Side-chain swaps in a minibinder against a Bacillota HMA domain

A surface of small side chains, exposed backbone and scattered charges offers a binder little to grip, and any polar group it covers must give up contact with water. The site studied here, on an HMA domain-containing protein from Bacillota, posed this problem for a helical minibinder of 66 residues. All structures and binding effects were computed with a model, and none was measured.

Target sequence: MQKITLKIDGMACGMCESHINDVIRKTFPVKKVTSSHSKGETVILAEQVPDEQKLRDVIGETGYRVLSFEAGPYEKKGWFGRGRR

Starting binder: GEEEELERIIKAFFRYVRKNIPSPRKRRSLYTAASYLYEYFKQGKISLKEAREDLAKILEYFLRRQ

The predicted pose of the binder on its target:
């Protein structure tokens, strides 16, 4: 599981959060995506890191701008994850 | 009804954006956001009041950053 964190310019309200989440879900196989307009941040959980340039392109086409892209491994222990890797 | 009223609001929004936002890229962003908002309203996911408020917030954001 990978965690991708984007800083995004142009997120003015909750509608902008929904718009960005929808674009990402439609374009990439993601487990979860959440956006915060107050932080200017979008967090993506996915099995594979999305192609950075394609991510920048599709978000840019909606009128938002990716300011930074950071990706790394994500591990979360869940109540159903006993002994699993 | 409310759909027709939102259409009138969005047309006024488009006219305002054309006159007052000099950047073609920012105008496209504002048009795209308004179109997405209209679809969201048609799906019943936001009210007319929420749509008006969100349009104002989106426009204000881009005006302050020109």
């Amino acid at each position: 599981m990978q965690k991708i964190t984007l800083k995004i310019d142009g997120m003015a309200c909750g509608m902008c959060e929904s718009h960005i989440n929808d674009v990402i879900r439609k374009t990439f196989p993601v487990k979860k995506v959440t956006s915060s307009h107050s932080k200017g941040e979008t967090v993506i959980l996915a099995e594979q890191v999305p192609d950075e340039q394609k991510l920048r392109d599709v978000i840019g086409e909606t009128g938002y701008r990716v300011l930074s892209f950071e990706a790394g491994p994500y591990e979360k222990k869940g109540w159903f994850g006993r002994g699993r890797r | 009804g409310e759909e027709e009223e939102l259409e009138r609001i969005i047309k006024a929004f488009f006219r305002y954006v054309r006159k007052n936002i000099p950047s073609p890229r920012k105008r496209r962003s504002l048009y795209t956001a308004a179109s997405y908002l209209y679809e969201y309203f048609k799906q019943g996911k936001i009210s007319l009041k929420e749509a008006r408020e969100d349009l104002a917030k989106i426009l204000e954001y881009f005006l302050r950053r020109q």

Residues below belong to the binder unless assigned to the target. Initially, the binder's second helix set Ser29 and Thr32 against target Gly63 and Thr62, and Tyr36 and Tyr40 against the target helix bearing Met15, Ser18, His19 and Asp22. Its third helix lay along the target stretch from Asp9 to Cys16. Each design was made from, and compared with, the best one so far, called the parent.

The Leu37Phe/Tyr61Arg design was a poorer predicted binder than the starting sequence. Leu37 had only grazed target Met15, whereas Tyr61, in the third helix, had packed against target Gly10 and Ala12 and hydrogen-bonded to target Asp9 and the Gly10 backbone. Losing those contacts may have mattered, but the variant could not be placed reliably.

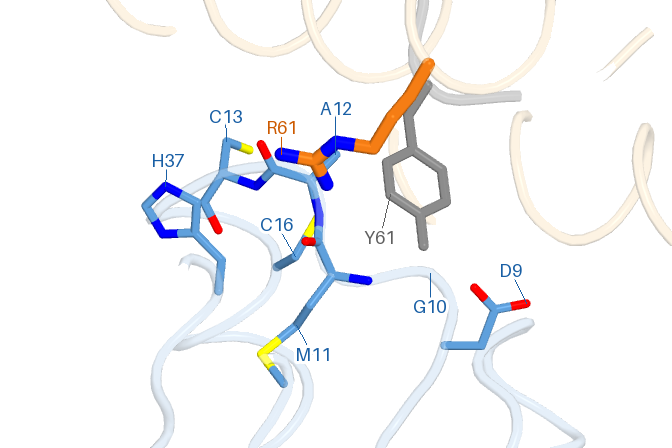
Tyr61Arg laid onto the parent's pose near target Asp9, Gly10 and Ala12, with the old side chain gray, the new one orange and target residues blue. Throughout, dashed lines are the polar contacts of just the one model drawn; the discussion ignores those that don't recur across predictions.

Thr32Ser/Tyr36Lys/Tyr61Gln was inferior by the score. Besides removing the Tyr61 ring, it trimmed the threonine resting on target Thr62 and replaced Tyr36, which had covered target Met15, Ser18 and His19 and hydrogen-bonded to target Asp22. No dependable structure emerged to show whether lysine could pair with that aspartate.

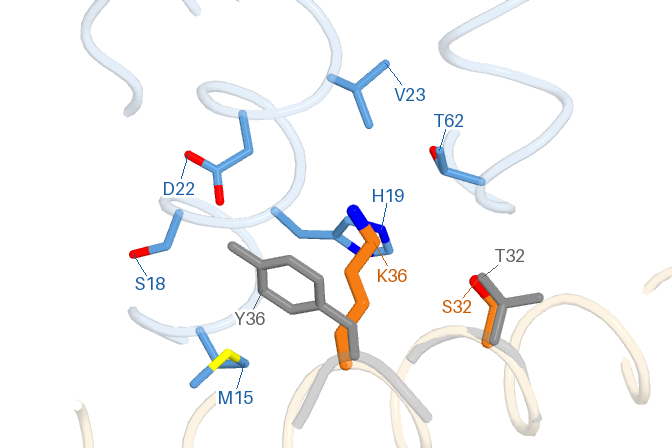
Tyr36Lys and Thr32Ser overlaid on the parent's pose, with target Met15, His19, Asp22 and Thr62.

Ser29Ala/Thr32Asn was predicted to stabilize the complex and became the parent. Ala29 stayed against target Gly63 but gave up serine's hydrogen bond, while Asn32 formed one to the backbone of target Thr62. An amide reaches farther than threonine's hydroxyl, which may suit this exposed backbone. Leu37 also gained packing with target Met15 as Ile46 lost it.

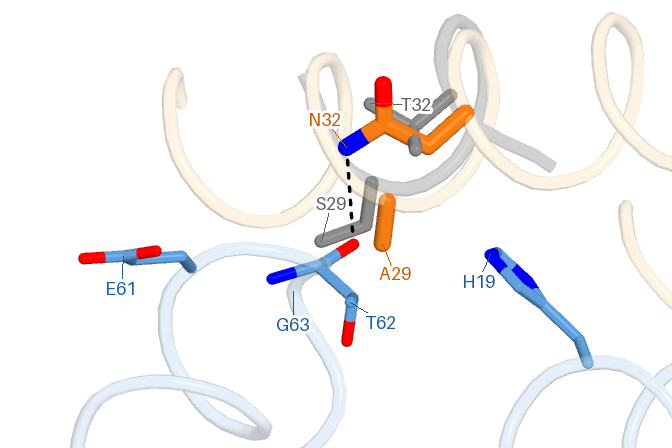
Thr32Asn and Ser29Ala beside target Glu61, Thr62 and Gly63.

Arg25Ser/Tyr36Thr/Phe62Gln was expected to reduce affinity sharply. Arg25 had bonded to the backbone of target Gly63, Tyr36 to target Asp22 and the Ser18 backbone, and Phe62 had brushed target Gly10. Threonine was probably too short to replace tyrosine, although the variant's placement was uncertain.

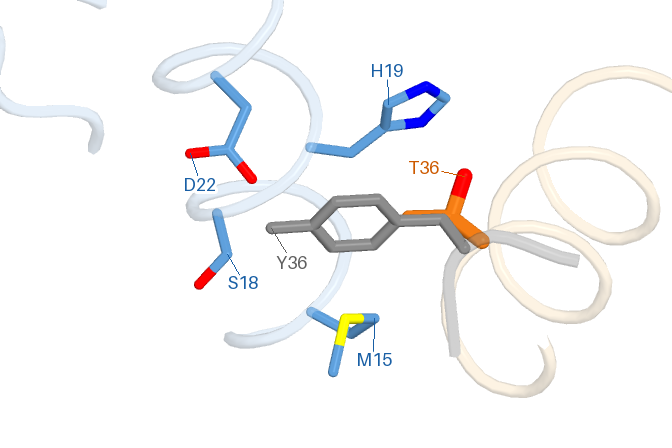
Tyr36Thr with target Met15, Ser18, His19 and Asp22.

Combining Tyr36Phe/Asp54Glu/Lys57Arg gave a much poorer predicted binder. Phenylalanine kept the ring but lacked the hydroxyl needed for tyrosine's hydrogen bonds. That loss was a plausible cause, but the other swaps enlarged side chains beside target Cys13, and no trustworthy binding geometry was found.

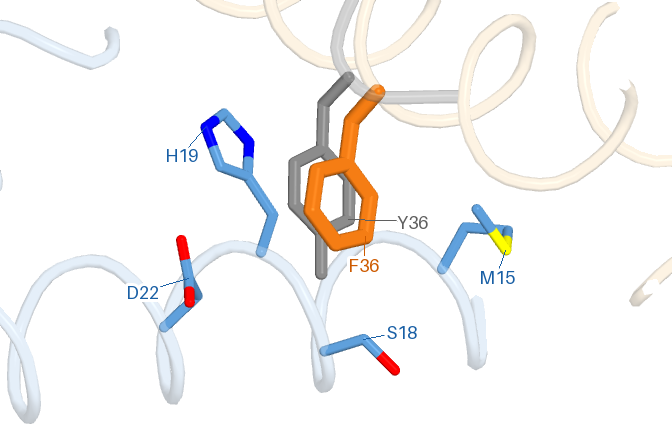
Tyr36Phe beside target Met15, Ser18, His19 and Asp22.

Pro24Ala/Ala33Val/Asp54Ser was superior by the score and was carried forward. Where Ala33 had scarcely reached the target from the second helix, valine packed against target Met15 and Cys16, suggesting that it filled a small hydrophobic gap. Ser54 largely withdrew from target Cys13, and position 24 made no lasting contact. Ile46 regained target Met15, while Tyr40 lost its bond to target Ser18.

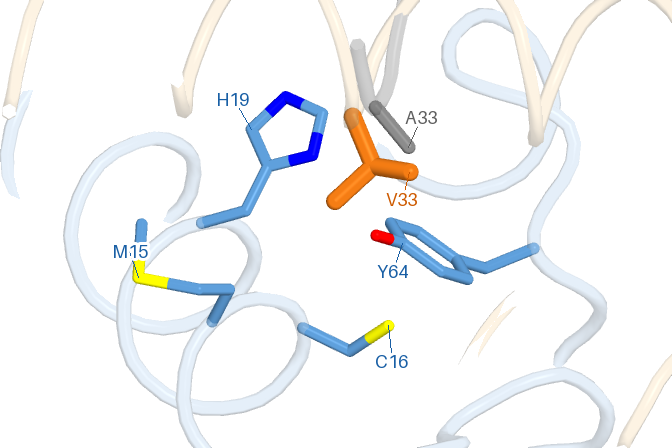
Ala33Val among target Met15, Cys16, His19 and Tyr64.

Val33Trp/Tyr61Leu was predicted to destabilize the complex severely. Tryptophan may have overfilled the space beside target Met15 and Cys16, and leucine could not reproduce the Tyr61 hydrogen bond to the backbone of target Gly10. Without a reliable structure, neither explanation could be confirmed.

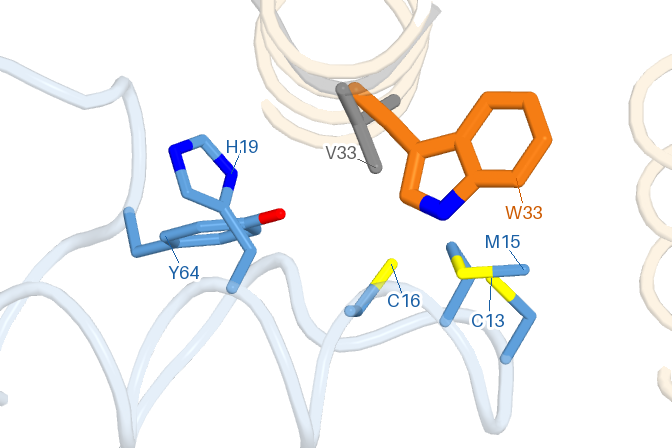
Val33Trp with target Met15, Cys16, His19 and Tyr64.

Reduced affinity was expected for Ala29Leu/Tyr36Ser/Arg65Asn. Leu29 added packing with target Gly10 and Tyr64, but Ser36 merely skimmed target His19, and Asn65 lost the salt bridge from binder Arg65 to target Asp9. Tyr40 picked up a hydrogen bond to target Asp22, yet the gains apparently fell short of the losses.

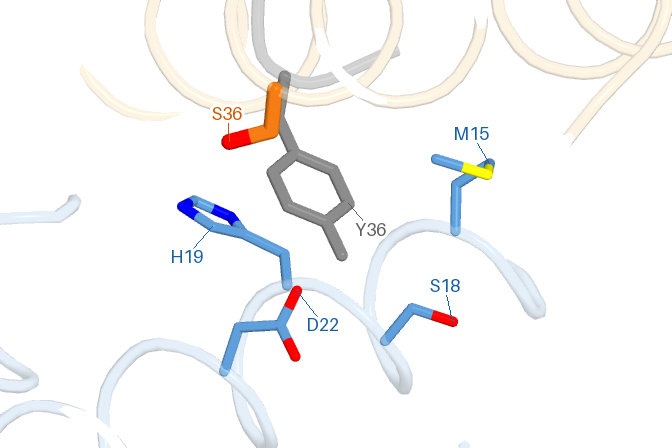
Tyr36Ser near target Met15, Ser18, His19 and Asp22.

The single swap Lys26Asp was expected to enhance affinity and was retained. Neither residue at this second-helix position touched the target steadily, and Arg25 lost its backbone bond to target Gly63, so contacts did not explain the gain. Less positive charge in the neighborhood of target Arg65 may have helped.

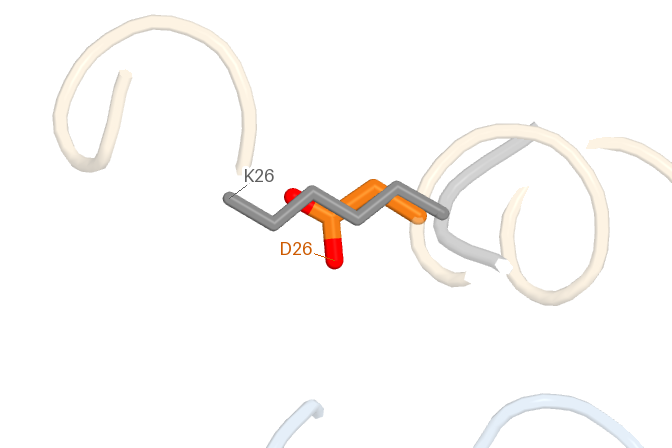
Lys26Asp, with no target residue close enough to be drawn.

Ala29Thr/Val33Ala was inferior to this parent by the score. Thr29 gained a hydrogen bond to the backbone of target Gly63 and packing with target Tyr64, but Ala33 no longer reached target Met15 or Cys16. Valine's nonpolar contact may have been worth more than the added bond.

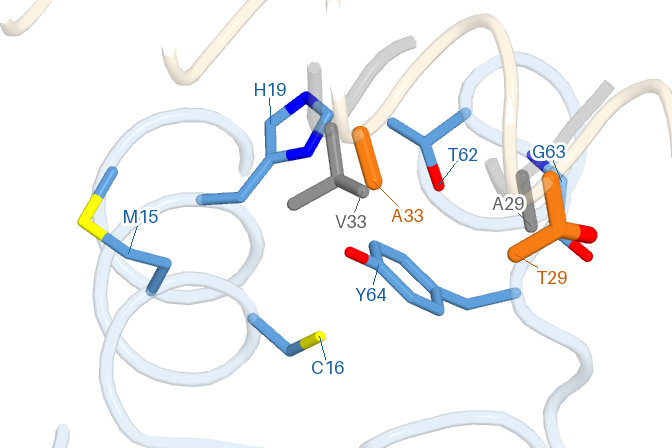
Ala29Thr and Val33Ala with target Met15, Cys16, Gly63 and Tyr64.

Arg28Leu/Val33Ala/Ile58Val was a far poorer predicted binder. Leu28 exchanged arginine's backbone bond to target Gly60 for packing against target Thr62 and Gly63. Ala33 lost steady contact, and Val58 only grazed the target where isoleucine had rested on target Ala12 and Cys13. Shrinking both side chains plausibly left the interface underpacked.

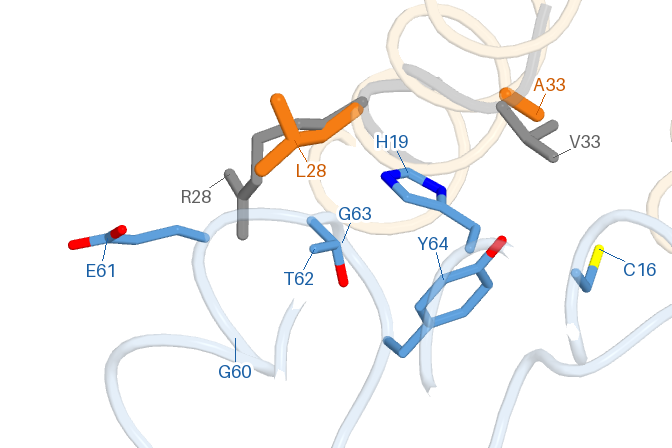
Arg28Leu and Val33Ala near target Cys16, Gly60, Thr62 and Gly63.

For Tyr36Thr/Phe62Ser, the prediction was a strongly destabilized complex. Small polar groups replaced the ring spanning target Met15, Ser18, His19 and Asp22 and the ring lying against target Gly10. Both surfaces were probably left less covered, though the binder found no well-defined position.

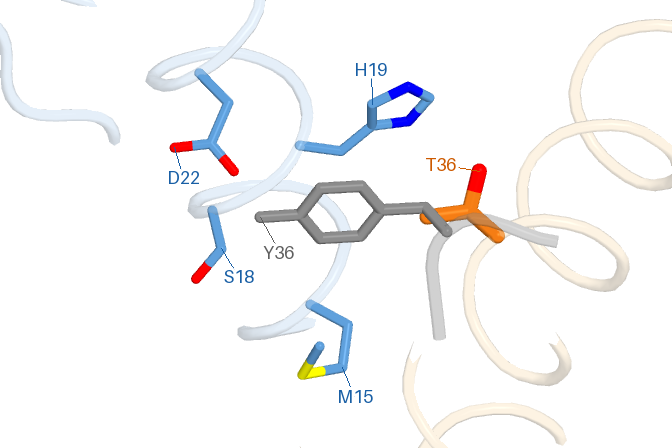
Tyr36Thr alongside target Met15, Ser18, His19 and Asp22.

By the score, Arg25Leu/Leu37Ala was greatly inferior. Despite the like charge, Arg25 had lain against target Arg65 as well as Gly63, bonding to the backbone of target Tyr64; leucine kept none of this. Ala37 still met target Met15, but Val33 moved from target Met15 and Cys16 to Tyr64, and Tyr36 lost its bond to target Ser18, suggesting a wider shift.

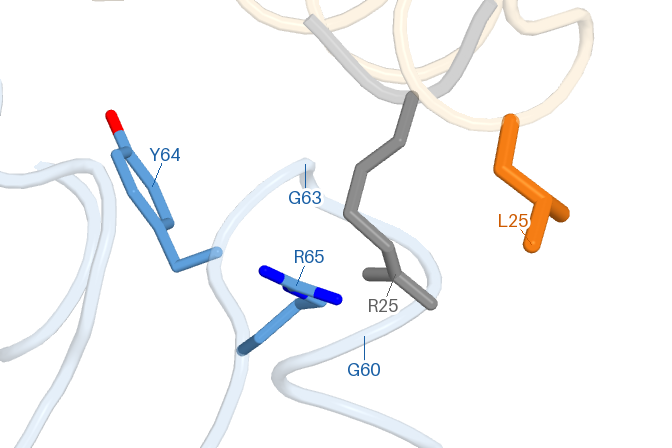
Arg25Leu with target Gly60, Gly63, Tyr64 and Arg65.

Val33Leu/Tyr36Phe/Tyr40Trp was expected to reduce affinity greatly. Leu33 met target Tyr64 instead of Met15 and Cys16, and Phe36 retained only packing with target His19. Trp40 spread over target Met15, Ser18 and His19, while Asn32 lost its bond to target Thr62. Extra hydrophobic bulk seemed a poor substitute for close fit and hydrogen bonds.

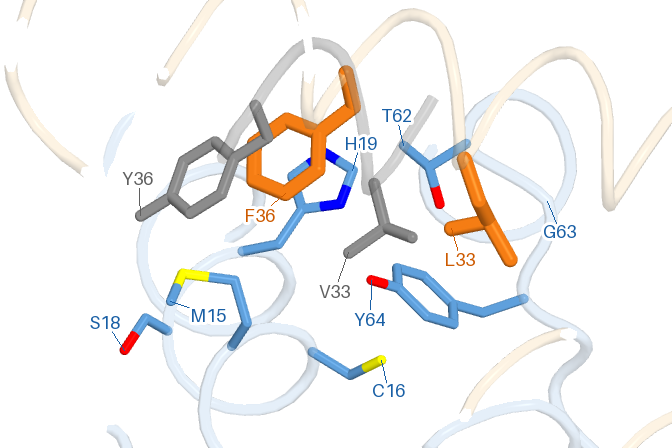
Tyr36Phe and Val33Leu beside target Met15, Cys16, His19 and Tyr64.

Val33Leu/Tyr36Ser/Tyr61Gln yielded a much poorer predicted binder. It enlarged the side chain facing target Cys16 and removed the tyrosines lying on the target's Met15 helix and Gly10 loop. Disturbing these patches together may explain why no convincing complex was obtained.

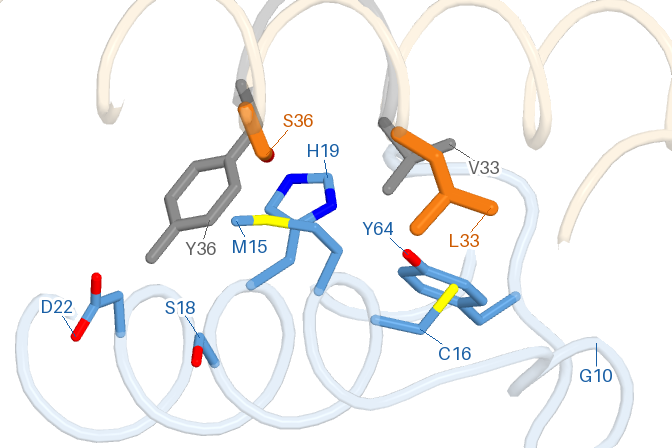
Tyr36Ser and Val33Leu superimposed on the parent's pose, with target Met15, Cys16, His19 and Asp22.

Arg28Leu/Leu37Ile was predicted to stabilize the complex, and both swaps were kept. Leu28 again traded the bond to target Gly60 for packing with target Thr62 and Gly63, a compact surface that may suit an aliphatic group. Ile37 preserved contact with target Met15, although Val33 lost its own. The earlier setback involving Arg28Leu therefore probably arose from its accompanying swaps.

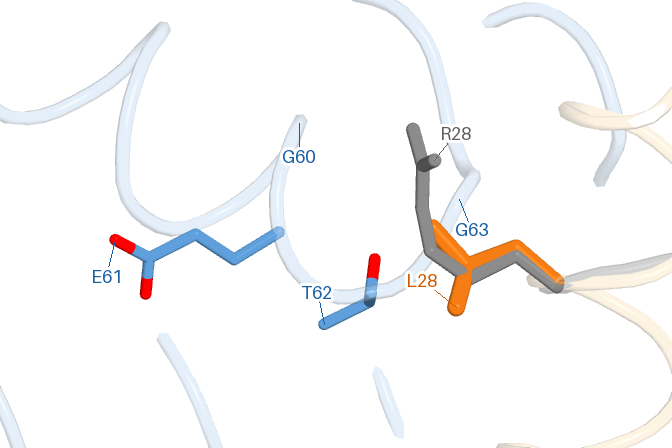
Arg28Leu beside target Gly60, Glu61, Thr62 and Gly63.

Tyr40His/Arg65Ser was far inferior by the score. His40 still lay against target Met15, but Ser65 lost the salt bridge to target Asp9. New backbone bonds from Arg25 and a salt bridge between Asp26 and target Arg65 did not compensate. The broken charge pair was the likelier cause, though it was not tested alone.

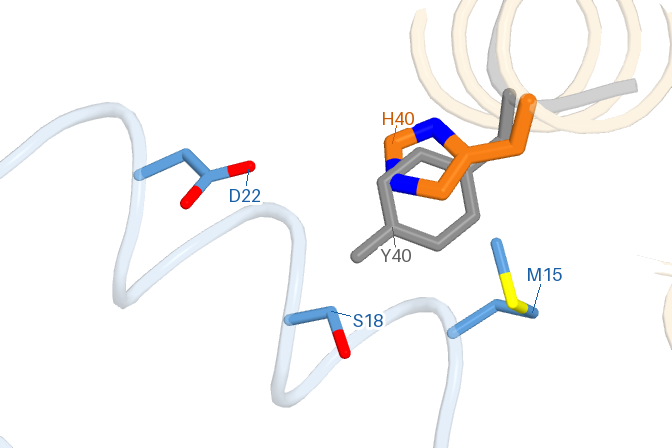
Tyr40His with target Met15, Ser18 and Asp22.

Pro22Lys/Ile58Val gave a better predicted binder, which became the parent. Loop position 22 had no persistent target contact before or after. Val58 kept target Ala12 and Cys13 but lost Cys16, and Tyr61 lost target Met11. The contacts did not account for the improvement.

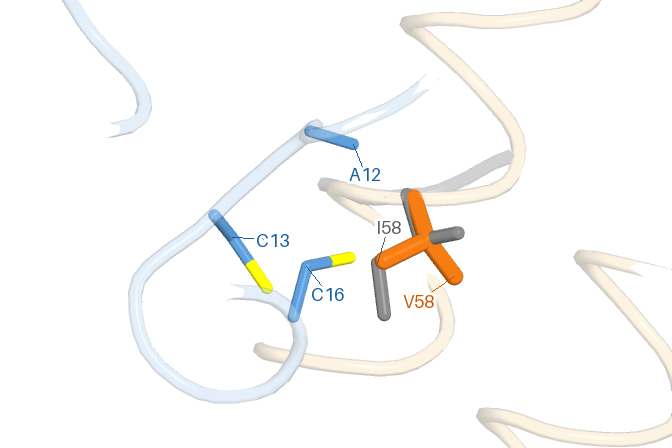
Ile58Val near target Ala12, Cys13 and Cys16.

Enhanced affinity was expected for Tyr40Gln/Gln43Leu/Phe62His, which was also adopted. Gln40 maintained packing with target Met15, so that contact did not require a ring. Position 43 remained without a steady partner, His62 touched target Gly10 more lightly than phenylalanine had, and Val58 lost target Cys13. These changes offered no clear reason for the gain.

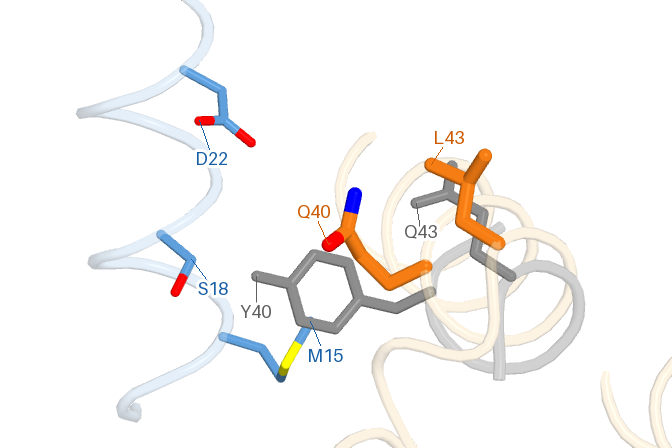
Tyr40Gln and Gln43Leu with target Met15, Ser18 and Asp22.

This last design was the best overall, a far better predicted binder than the start, with a confidently modelled interface.

Final binder: GEEEELERIIKAFFRYVRKNIKSARDRLALYNVASYIYEQFKLGKISLKEARESLAKVLEYHLRRQ

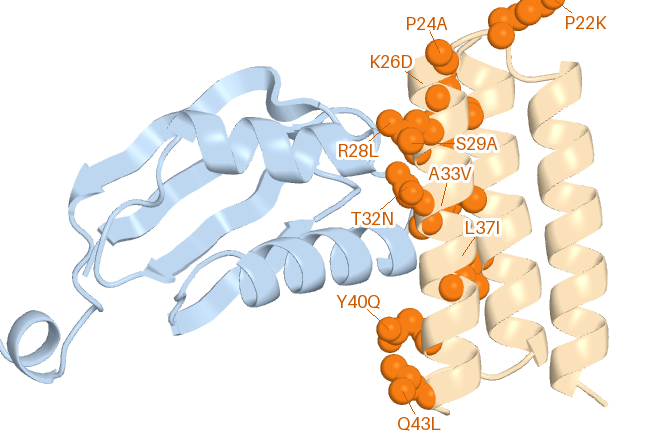
The whole final complex, with the target pale blue, the binder pale orange and side chains that differ from the start as orange spheres.

Taken together, the predictions favored tyrosine at binder position 36, with its ring across target Met15, Ser18 and His19 and hydrogen bonds to target Asp22 and the Ser18 backbone. They also favored Tyr61 over target Gly10 and Ala12, binder Arg65 paired with target Asp9, and Arg25 beside target Gly63. Every design that replaced one of these fared worse, although each carried other swaps too.

Around them, the preferred side chains were modest and nonpolar: valine at 33 against target Cys16, isoleucine at 37 against target Met15, valine at 58 against target Ala12, and leucine at 28 and alanine at 29 over target Gly63. Asparagine at 32 supplied hydrogen bonds to the backbone of target Glu61 and Thr62. Aspartate was preferred to lysine at 26, the only swap tested in isolation, and positions 40 and 62 did not need their original rings. The predictions argued against shrinking or enlarging Val33, removing the ring or hydroxyl of Tyr36, and giving up the salt bridge to target Asp9, even where new contacts appeared elsewhere.